User: The target is a PTS EIIA type-2 domain-containing protein from Lacticaseibacillus.

Target sequence: MLATYTNLNAISTNQDYSTASTALHAAGTLLERGGFSNPAYTDAILDNYQHNGAYFVIAPGIALPHARPIGVLKSGISILTLKTPLDFGNTANGPADLIVALAATGNNDHLALLSQLVTTLSDRWRYQQLVAAESAAALYQLLE

Starting nanobody, numbered sequentially: EVQLVESGGGLVQAGGSLRLSCVASGITDSLEWMAWYRQPPGNERDWVATIFEGYISAADSVKGRFTVSRDNAKNTLYLQMNSLEPEDTATYYCWDAINAIWGQGTLVTVSS

Backbone model:
């Protein structure tokens, strides 16, 4: 269950950002606040975006930013929802308003985390519930 | 340890087709989140296409002409390139987004 990979400190809802980089910085900072990473990982996420582009927008509305596990302390996710979908530059999938930053320490944790993310986010009804959540507590309850 | 080896590049006339392969060795979970990039001569590396689970996306410049697929039994990612144009000339790289591993690249030259 995704709830075991996150906590209330790593969730922020209904935010607005003017640029992709500021949203990614916020998603990385949420991982830090949740105890999953240090600032080096937030820097790595931004660097990965600058070098590799928006491949991590995997479906309409959904971005999964991540990087090499420099500064990852334990495996987990941050969850950031936006009032206004933000353009990361993936023209195939368009803008995103659900941003789930990934931190993983090893291959087994990677596989488990990705499997649970795919199961949860493959359901578009589930995606809509997550972006409609009005608080971190409400969003967290949807992951239980 | 995961290693990526691209192949299938070569010289092709405009309008032609090529299929590139990217064979992954090591841990088999590396094919779940893969991408193709290309670096035209004298230019920066550009994103071409991504596969994540069953979701495929491609850059506008190749949309409708290039298709990504994978064969998990062979640990191989494919890039099918149709209707090739001289501006598609580049070294093509596969990228494992999970392990942050690049292949060594395969050169595609499209002649007019």
């Amino acid at each position: 269950m995704l709830a075991t990979y996150t906590n209330l400190n790593a969730i922020s809802t209904n935010q607005d950002y003017s640029t992709a980089s500021t949203a990614l910085h916020a998603a990385g900072t949420l991982l830090e606040r949740g105890g999953f990473s240090n600032p080096a990982y937030t820097d790595a996420i931004l660097d990965n975006y600058q070098h590799n582009g928006a491949y991590f927008v995997i479906a309409p509305g959904i971005a999964l930013p991540h990087a090499r596990p420099i500064g990852v302390l334990k495996s987990g996710i941050s969850i950031l929802t936006l009032k206004t979908p933000l353009d990361f530059g993936n023209t195939a999938n368009g803008p995103a308003d659900l941003i789930v930053a990934l931190a993983a320490t090893g291959n087994n944790d990677h596989l488990a985390l990705l499997s649970q993310l795919v199961t949860t986010l493959s359901d578009r009804w589930r995606y809509q519930q997550l972006v409609a959540a009005e608080s971190a507590a409400a969003l967290y309850q949807l992951l239980e | 340890e995961v290693q990526l080896v691209e192949s299938g590049g070569g010289l092709v006339q405009a309008g032609g087709s090529l299929r590139l392969s990217c064979v992954a060795s090591g841990i088999t979970d590396s094919l779940e989140w893969m991408a193709w990039y290309r670096q035209p001569p004298g230019n920066e590396r550009d994103w071409v296409a991504t596969i994540f689970e069953g979701y495929i996306s491609a850059a506008d410049s190749v949309k409708g002409r290039f298709t990504v697929s994978r064969d998990n039994a062979k640990n191989t990612l494919y890039l099918q390139m149709n209707s090739l144009e001289p501006e598609d000339t580049a070294t093509y790289y596969c990228w494992d987004a999970i392990n942050a591993i690049w292949g060594q690249g395969t050169l595609v030259t499209v002649s007019s």

Reply: All structures and binding effects here are computed, and only experiments could confirm them.

User: The first trial is Glu53Leu in the nanobody's CDR2, where the glutamate rests against target Val118. What happens?

Reply: The design ranks better and becomes the current lead. Leucine keeps the contact with Val118, and probably suits this hydrophobic neighbor better than a charged side chain does.

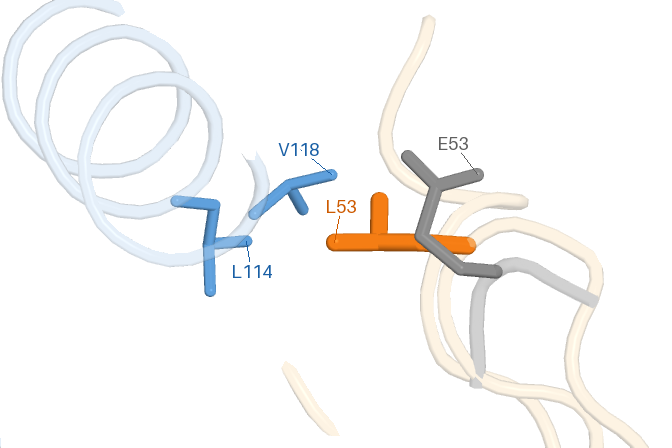
Glu53Leu beside target Leu114 and Val118, with the old side chain gray, the new one orange and target residues blue. Throughout, dashed lines are the polar contacts of just the one model drawn; only those that persist from model to model count as bonds in the text.

User: What about Asp29Tyr/Thr50Phe? Asp29 in CDR1 lies against target Leu111, and Thr50 in CDR2 grazes target Tyr55.

Reply: It ranks far worse. The nanobody has no reliable modelled placement, so there are no new contacts to read. The added rings may crowd the interface, but either swap could be responsible.

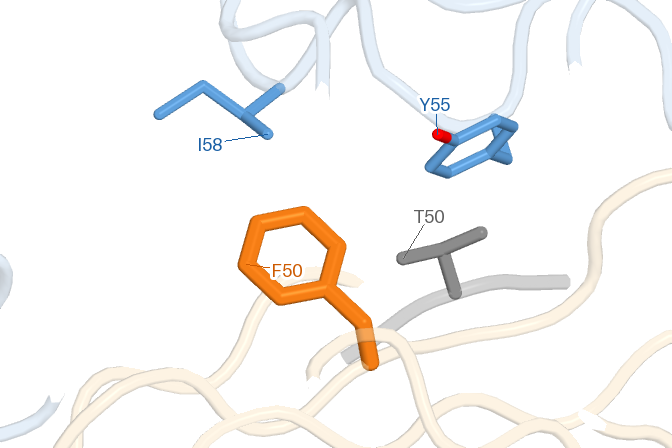
Thr50Phe with target Tyr55 and Ile58.

User: And Glu32Asp? This CDR1 glutamate has no consistent contact with the target.

Reply: The modelled interface deteriorates. Aspartate only brushes target Leu111. The shorter side chain may hold its charge less comfortably near that leucine, though the contacts give no clear explanation.

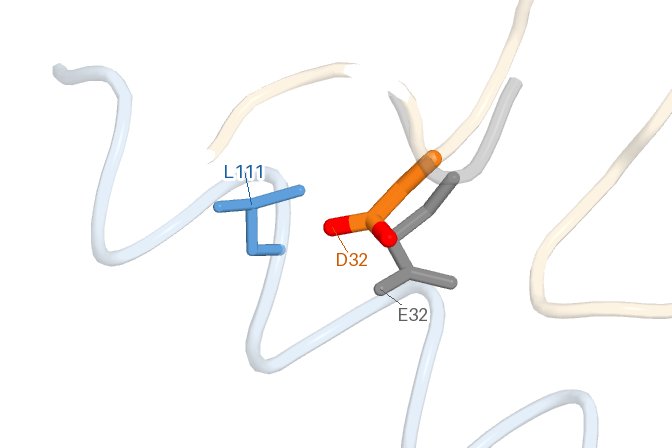
Glu32Asp near target Leu111.

User: How does Thr50Gly fare, given the threonine's faint contact with target Tyr55?

Reply: It ranks much worse, and no dependable binding arrangement emerges. Thr50 may matter for supporting the nanobody's own binding surface, which glycine, flexible and lacking a side chain, could loosen.

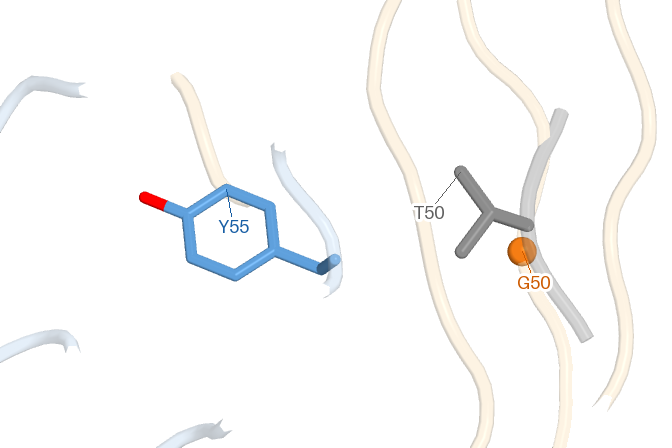
Thr50Gly near target Tyr55.

User: Next is Ile98Pro in CDR3. The isoleucine sits against target His110 and Leu114.

Reply: Binding is predicted to be far weaker, with the nanobody's position left uncertain. Proline restricts the backbone and lacks an amide hydrogen, so it may distort the loop.

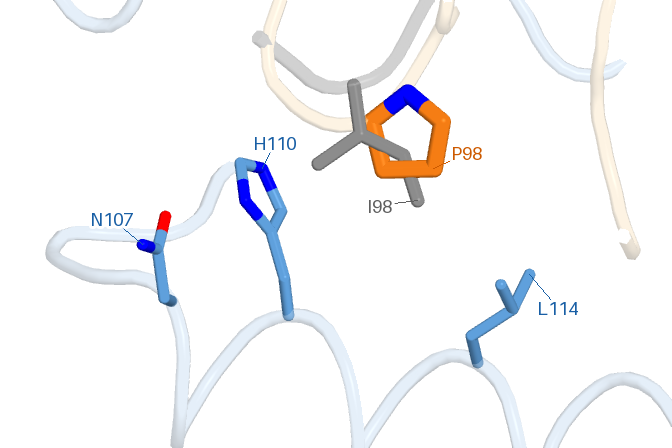
Ile98Pro with target Asn107, His110 and Leu114.

User: What does Tyr55Ile do? This is the nanobody's own Tyr55, in CDR2, which just reaches target Ser122.

Reply: The modelled interface improves, making this the current lead. Isoleucine has no persistent target contact, but nanobody Ser57 gains a hydrogen bond to target Asn93. The benefit may be indirect, with a smaller side chain letting CDR2 settle differently.

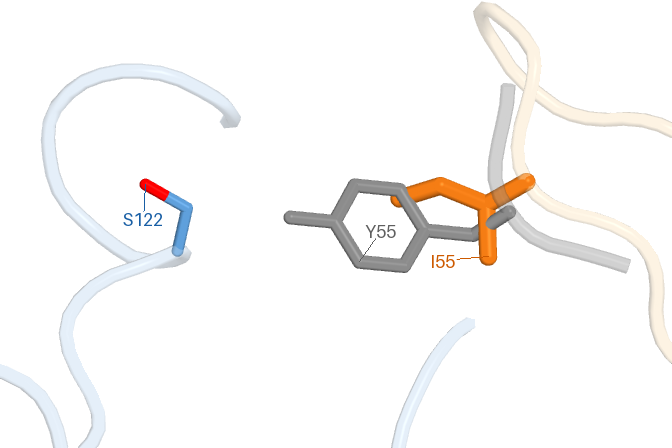
Nanobody Tyr55Ile near target Ser122.

User: Now Ile98Leu/Ala100Asp, both in CDR3. In the current lead, Ile98 touches target His110 and Ala100 touches target Arg68.

Reply: This design is predicted to bind more tightly, and both swaps carry forward. Leu98 contacts target His110 and Leu114, while Asp100 stays against Arg68 and forms a salt bridge with it. Hydrophobic fit and charge pairing could each help, but their shares cannot be separated.

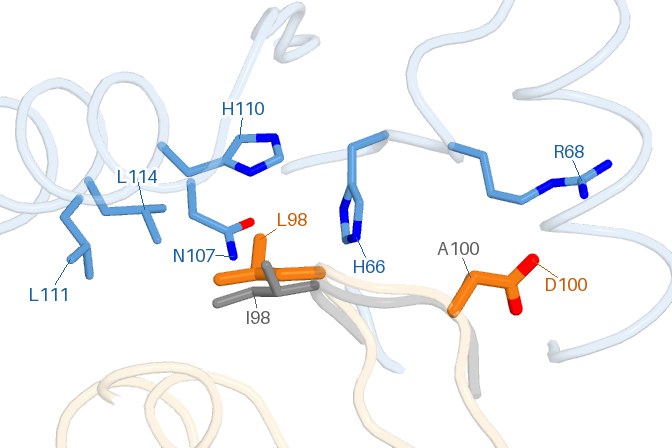
Ile98Leu/Ala100Asp with target His66, Arg68, Asn107, His110, Leu111 and Leu114.

User: What about Asp29Leu/Leu53Pro? Asp29 meets target Leu111, and Leu53 now lies across target Leu114 and Val118.

Reply: The pair ranks worse. Leu29 finds no stable partner, and Pro53 keeps only Val118. Nanobody Asp60 gains a hydrogen bond to target Thr91 and Leu98 reaches target His66, but nanobody Asn99 loses its hydrogen bond to target Asn107. Thinner coverage of the target's hydrophobic helix may be the cost.

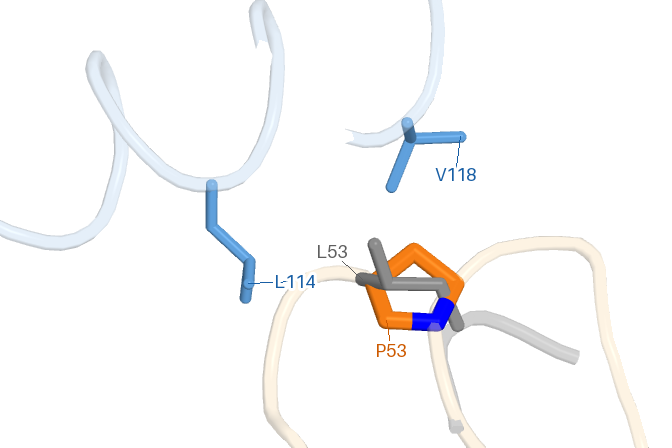
Leu53Pro with target Leu114 and Val118.

User: And Trp95Leu? That CDR3 tryptophan presses against target Asn52 and Tyr55.

Reply: The modelled interface deteriorates sharply. Leucine holds neither contact, and nanobody Asp100 loses its salt bridge to target Arg68 while gaining a hydrogen bond to target Asn52. The broad ring probably fills a space that leucine cannot, helping to position CDR3.

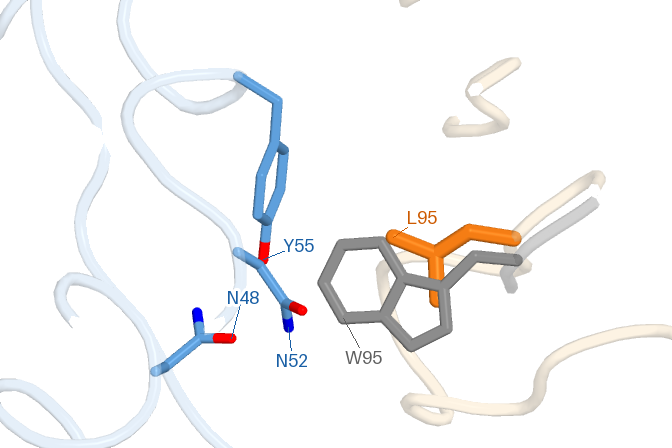
Trp95Leu with target Asn48, Asn52 and Tyr55.

User: How about Trp33Met/Thr50Phe? Trp33 in CDR1 nestles among target Tyr55, Phe56, Ile58, Leu64, His66 and Leu114, while Thr50 skims target Tyr55.

Reply: Predicted binding is much weaker. Met33 retains only His66, although Phe50 now leans on Tyr55. Nanobody Phe52 loses target Leu114 and Val118, and Asn99's hydrogen bond to target Asn107 disappears. Methionine likely underfills the tryptophan's pocket, but Phe50 may share the blame.

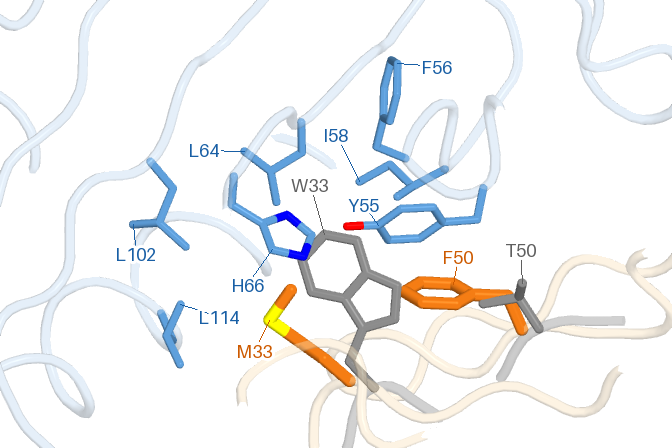
Trp33Met/Thr50Phe with target Tyr55, Phe56, Ile58, Leu64, His66, Leu102 and Leu114.

User: What happens when Trp95Ser replaces the ring lying on target Asn52 and Tyr55?

Reply: The design ranks far worse and cannot be placed on the target with confidence. Together with the leucine result, this suggests the position needs a large, flat side chain.

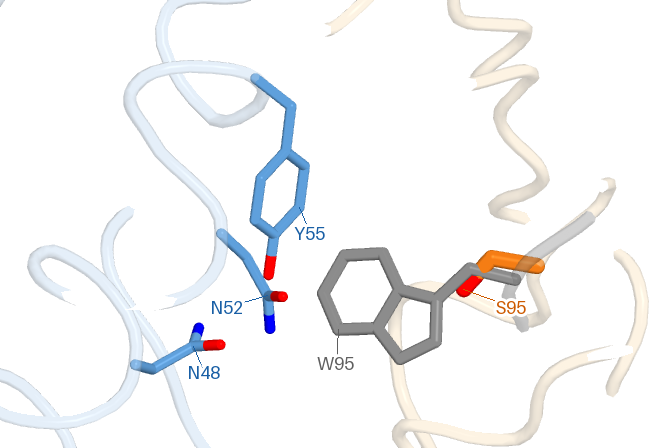
Trp95Ser with target Asn48, Asn52 and Tyr55.

User: Next comes Asp29Phe/Asp100Glu. Asp29 touches target Leu111, and Asp100 forms the salt bridge with target Arg68.

Reply: It ranks much worse. Phe29 makes no lasting contact, though nanobody Ser30 picks up Leu111. Glu100 still touches Arg68, but without the salt bridge. Its extra length may misplace the charge, although the swap at 29 could matter as much.

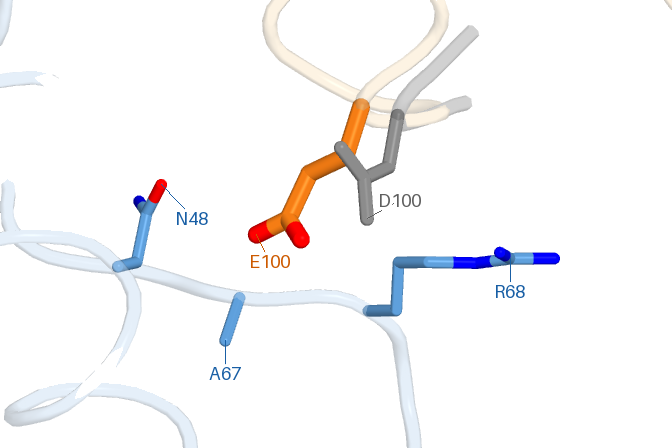
Asp100Glu with target Asn48, Ala67 and Arg68.

User: And Ala58Tyr in CDR2, where the alanine hardly reaches target Ala92?

Reply: The ranking is essentially unchanged, so the current lead stays. Tyrosine also only grazes Ala92, suggesting room to spare. Nanobody Asp29 loses target Leu111, Trp33 loses target Ile58, and Asn99 loses its hydrogen bond to target Asn107, so those contacts may be dispensable.

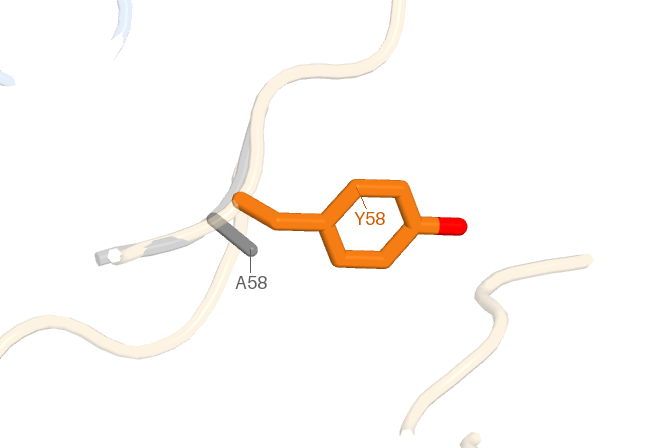
Ala58Tyr, with no target residue close enough to be drawn.

User: What does Leu98Pro do? The leucine rests on target His110 and Leu114.

Reply: The design is predicted to bind far more weakly, with no trustworthy arrangement of the complex. Proline has now cost heavily in place of both isoleucine and leucine, supporting the idea that it disrupts CDR3's shape.

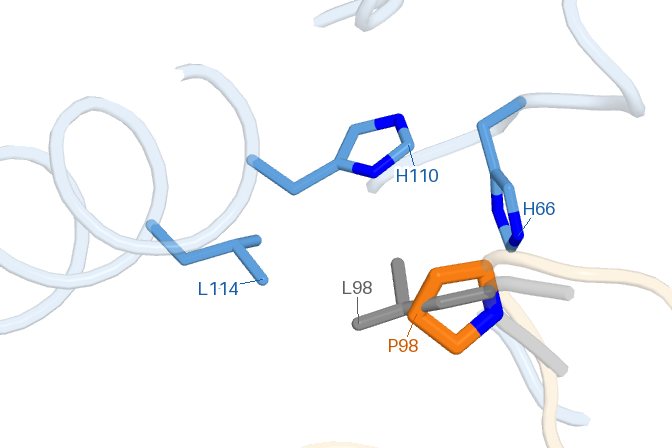
Leu98Pro with target His66, His110 and Leu114.

User: Consider Trp33Gly/Asp100Tyr. Trp33 occupies the pocket around target Phe56, Leu64 and His66, and Asp100 pairs with target Arg68.

Reply: The modelled interface deteriorates greatly. Gly33 has no steady contact. Tyr100 lies against target Ala67 and Arg68, hydrogen bonding to Ala67's backbone and, through its own backbone, to Arg68. These additions apparently cannot offset an emptied pocket and a lost salt bridge.

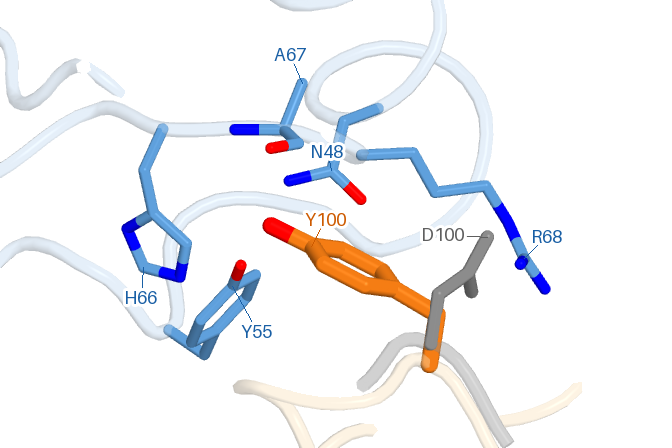
Asp100Tyr with target Asn48, Tyr55, His66, Ala67 and Arg68.

User: How does Ser57Arg fare? This CDR2 serine hydrogen bonds to target Asn93.

Reply: It ranks far worse. Arginine touches Asn93 but loses the hydrogen bond. A short hydroxyl side chain probably fits beside this target loop better than a long, charged one.

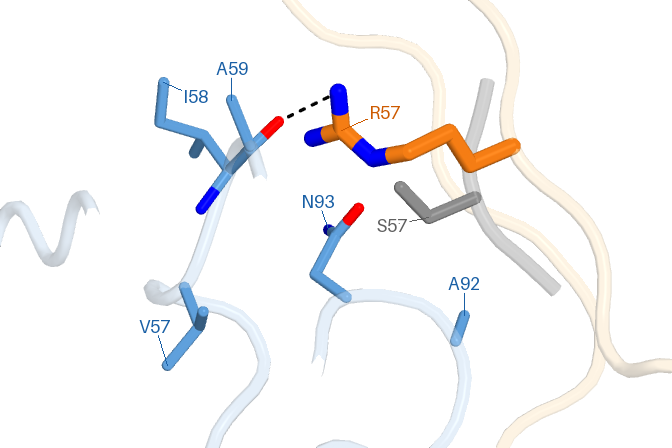
Nanobody Ser57Arg with target Val57, Ile58, Ala59, Ala92 and Asn93.

User: What about Thr50Ile/Ala97Ile? Thr50 brushes target Tyr55. Ala97 in CDR3 rests on that tyrosine, and its backbone hydrogen bonds to target His66.

Reply: Weaker binding is predicted. Both isoleucines contact Tyr55, but the hydrogen bond to His66 is gone. Extra bulk at either position may push CDR3 out of alignment.

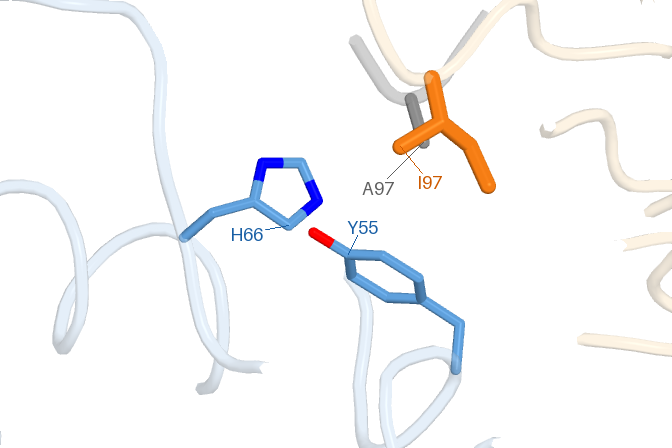
Ala97Ile with target Tyr55 and His66.

User: And Phe52Leu/Ala97Ser? Phe52 in CDR2 covers target Ile58, Leu64, Leu114 and Val118, while Ala97 has its contact with target Tyr55 and backbone bond to His66.

Reply: The design ranks better and becomes the current lead. Leu52 keeps Ile58 and Val118, while Ser97 stays on Tyr55 and hydrogen bonds to His66. Elsewhere, nanobody Trp47 gains target Tyr55, Ile55 reaches target Val118, and Asp60 hydrogen bonds to target Thr91. The nanobody's Asp29, Trp33 and Asn99 let go of target Leu111, Ile58 and Asn107, respectively. A slimmer residue at 52 and a small polar one at 97 may seat the nanobody better, though neither can be credited alone.

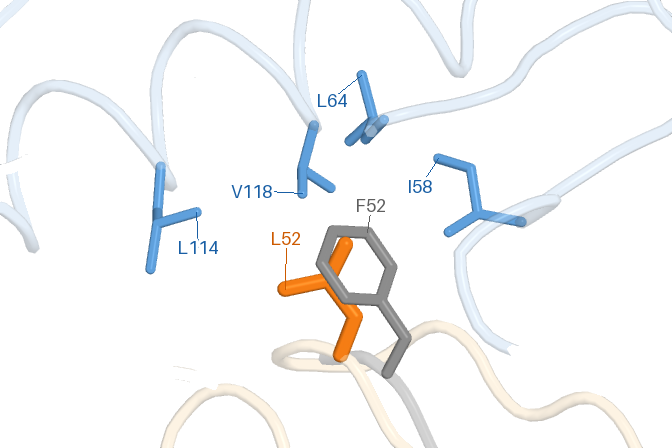
Phe52Leu with target Ile58, Leu64, Leu114 and Val118.

User: Which design is best overall?

Reply: The current lead, carrying Phe52Leu/Glu53Leu/Tyr55Ile/Ala97Ser/Ile98Leu/Ala100Asp. It ranks far better than the starting nanobody, and its interface is predicted with confidence.

Final sequence: EVQLVESGGGLVQAGGSLRLSCVASGITDSLEWMAWYRQPPGNERDWVATILLGIISAADSVKGRFTVSRDNAKNTLYLQMNSLEPEDTATYYCWDSLNDIWGQGTLVTVSS

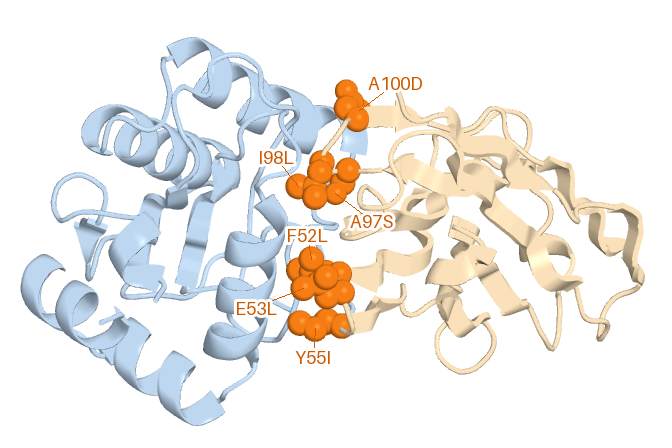
The whole final complex, with the target pale blue, the nanobody pale orange and side chains that differ from the start as orange spheres.

User: So what does this target want from a binder?

Reply: The predictions favor large aromatic anchors: nanobody Trp33 in the pocket of target Tyr55, Phe56, Leu64, His66, Leu102 and Leu114, and Trp95 against target Asn48, Asn52 and Tyr55. They also favor aliphatic side chains at nanobody positions 52, 53 and 55 around target Val118, and at 98, which ends up against target His66.

Short polar residues appear to suit the surrounding sites: nanobody Ser57 for target Asn93, Ser97 for target His66, and Asp100 beside target Arg68, although the final model shows that last contact without its salt bridge. In the framework, Tyr37 hydrogen bonds to target Asn52's backbone, Trp47 lies on target Tyr55, and Asp60 bonds to target Thr91.

The predictions argue against shrinking Trp95, proline at 98, arginine at 57, glycine at 50 and shortening Glu32, which finally rests on target Leu111 and Leu114. Smaller residues at 33, hydrophobic ones at 29 or 50, proline at 53, isoleucine at 97, and glutamate or tyrosine at 100 also look unfavorable, though each appears only in paired swaps.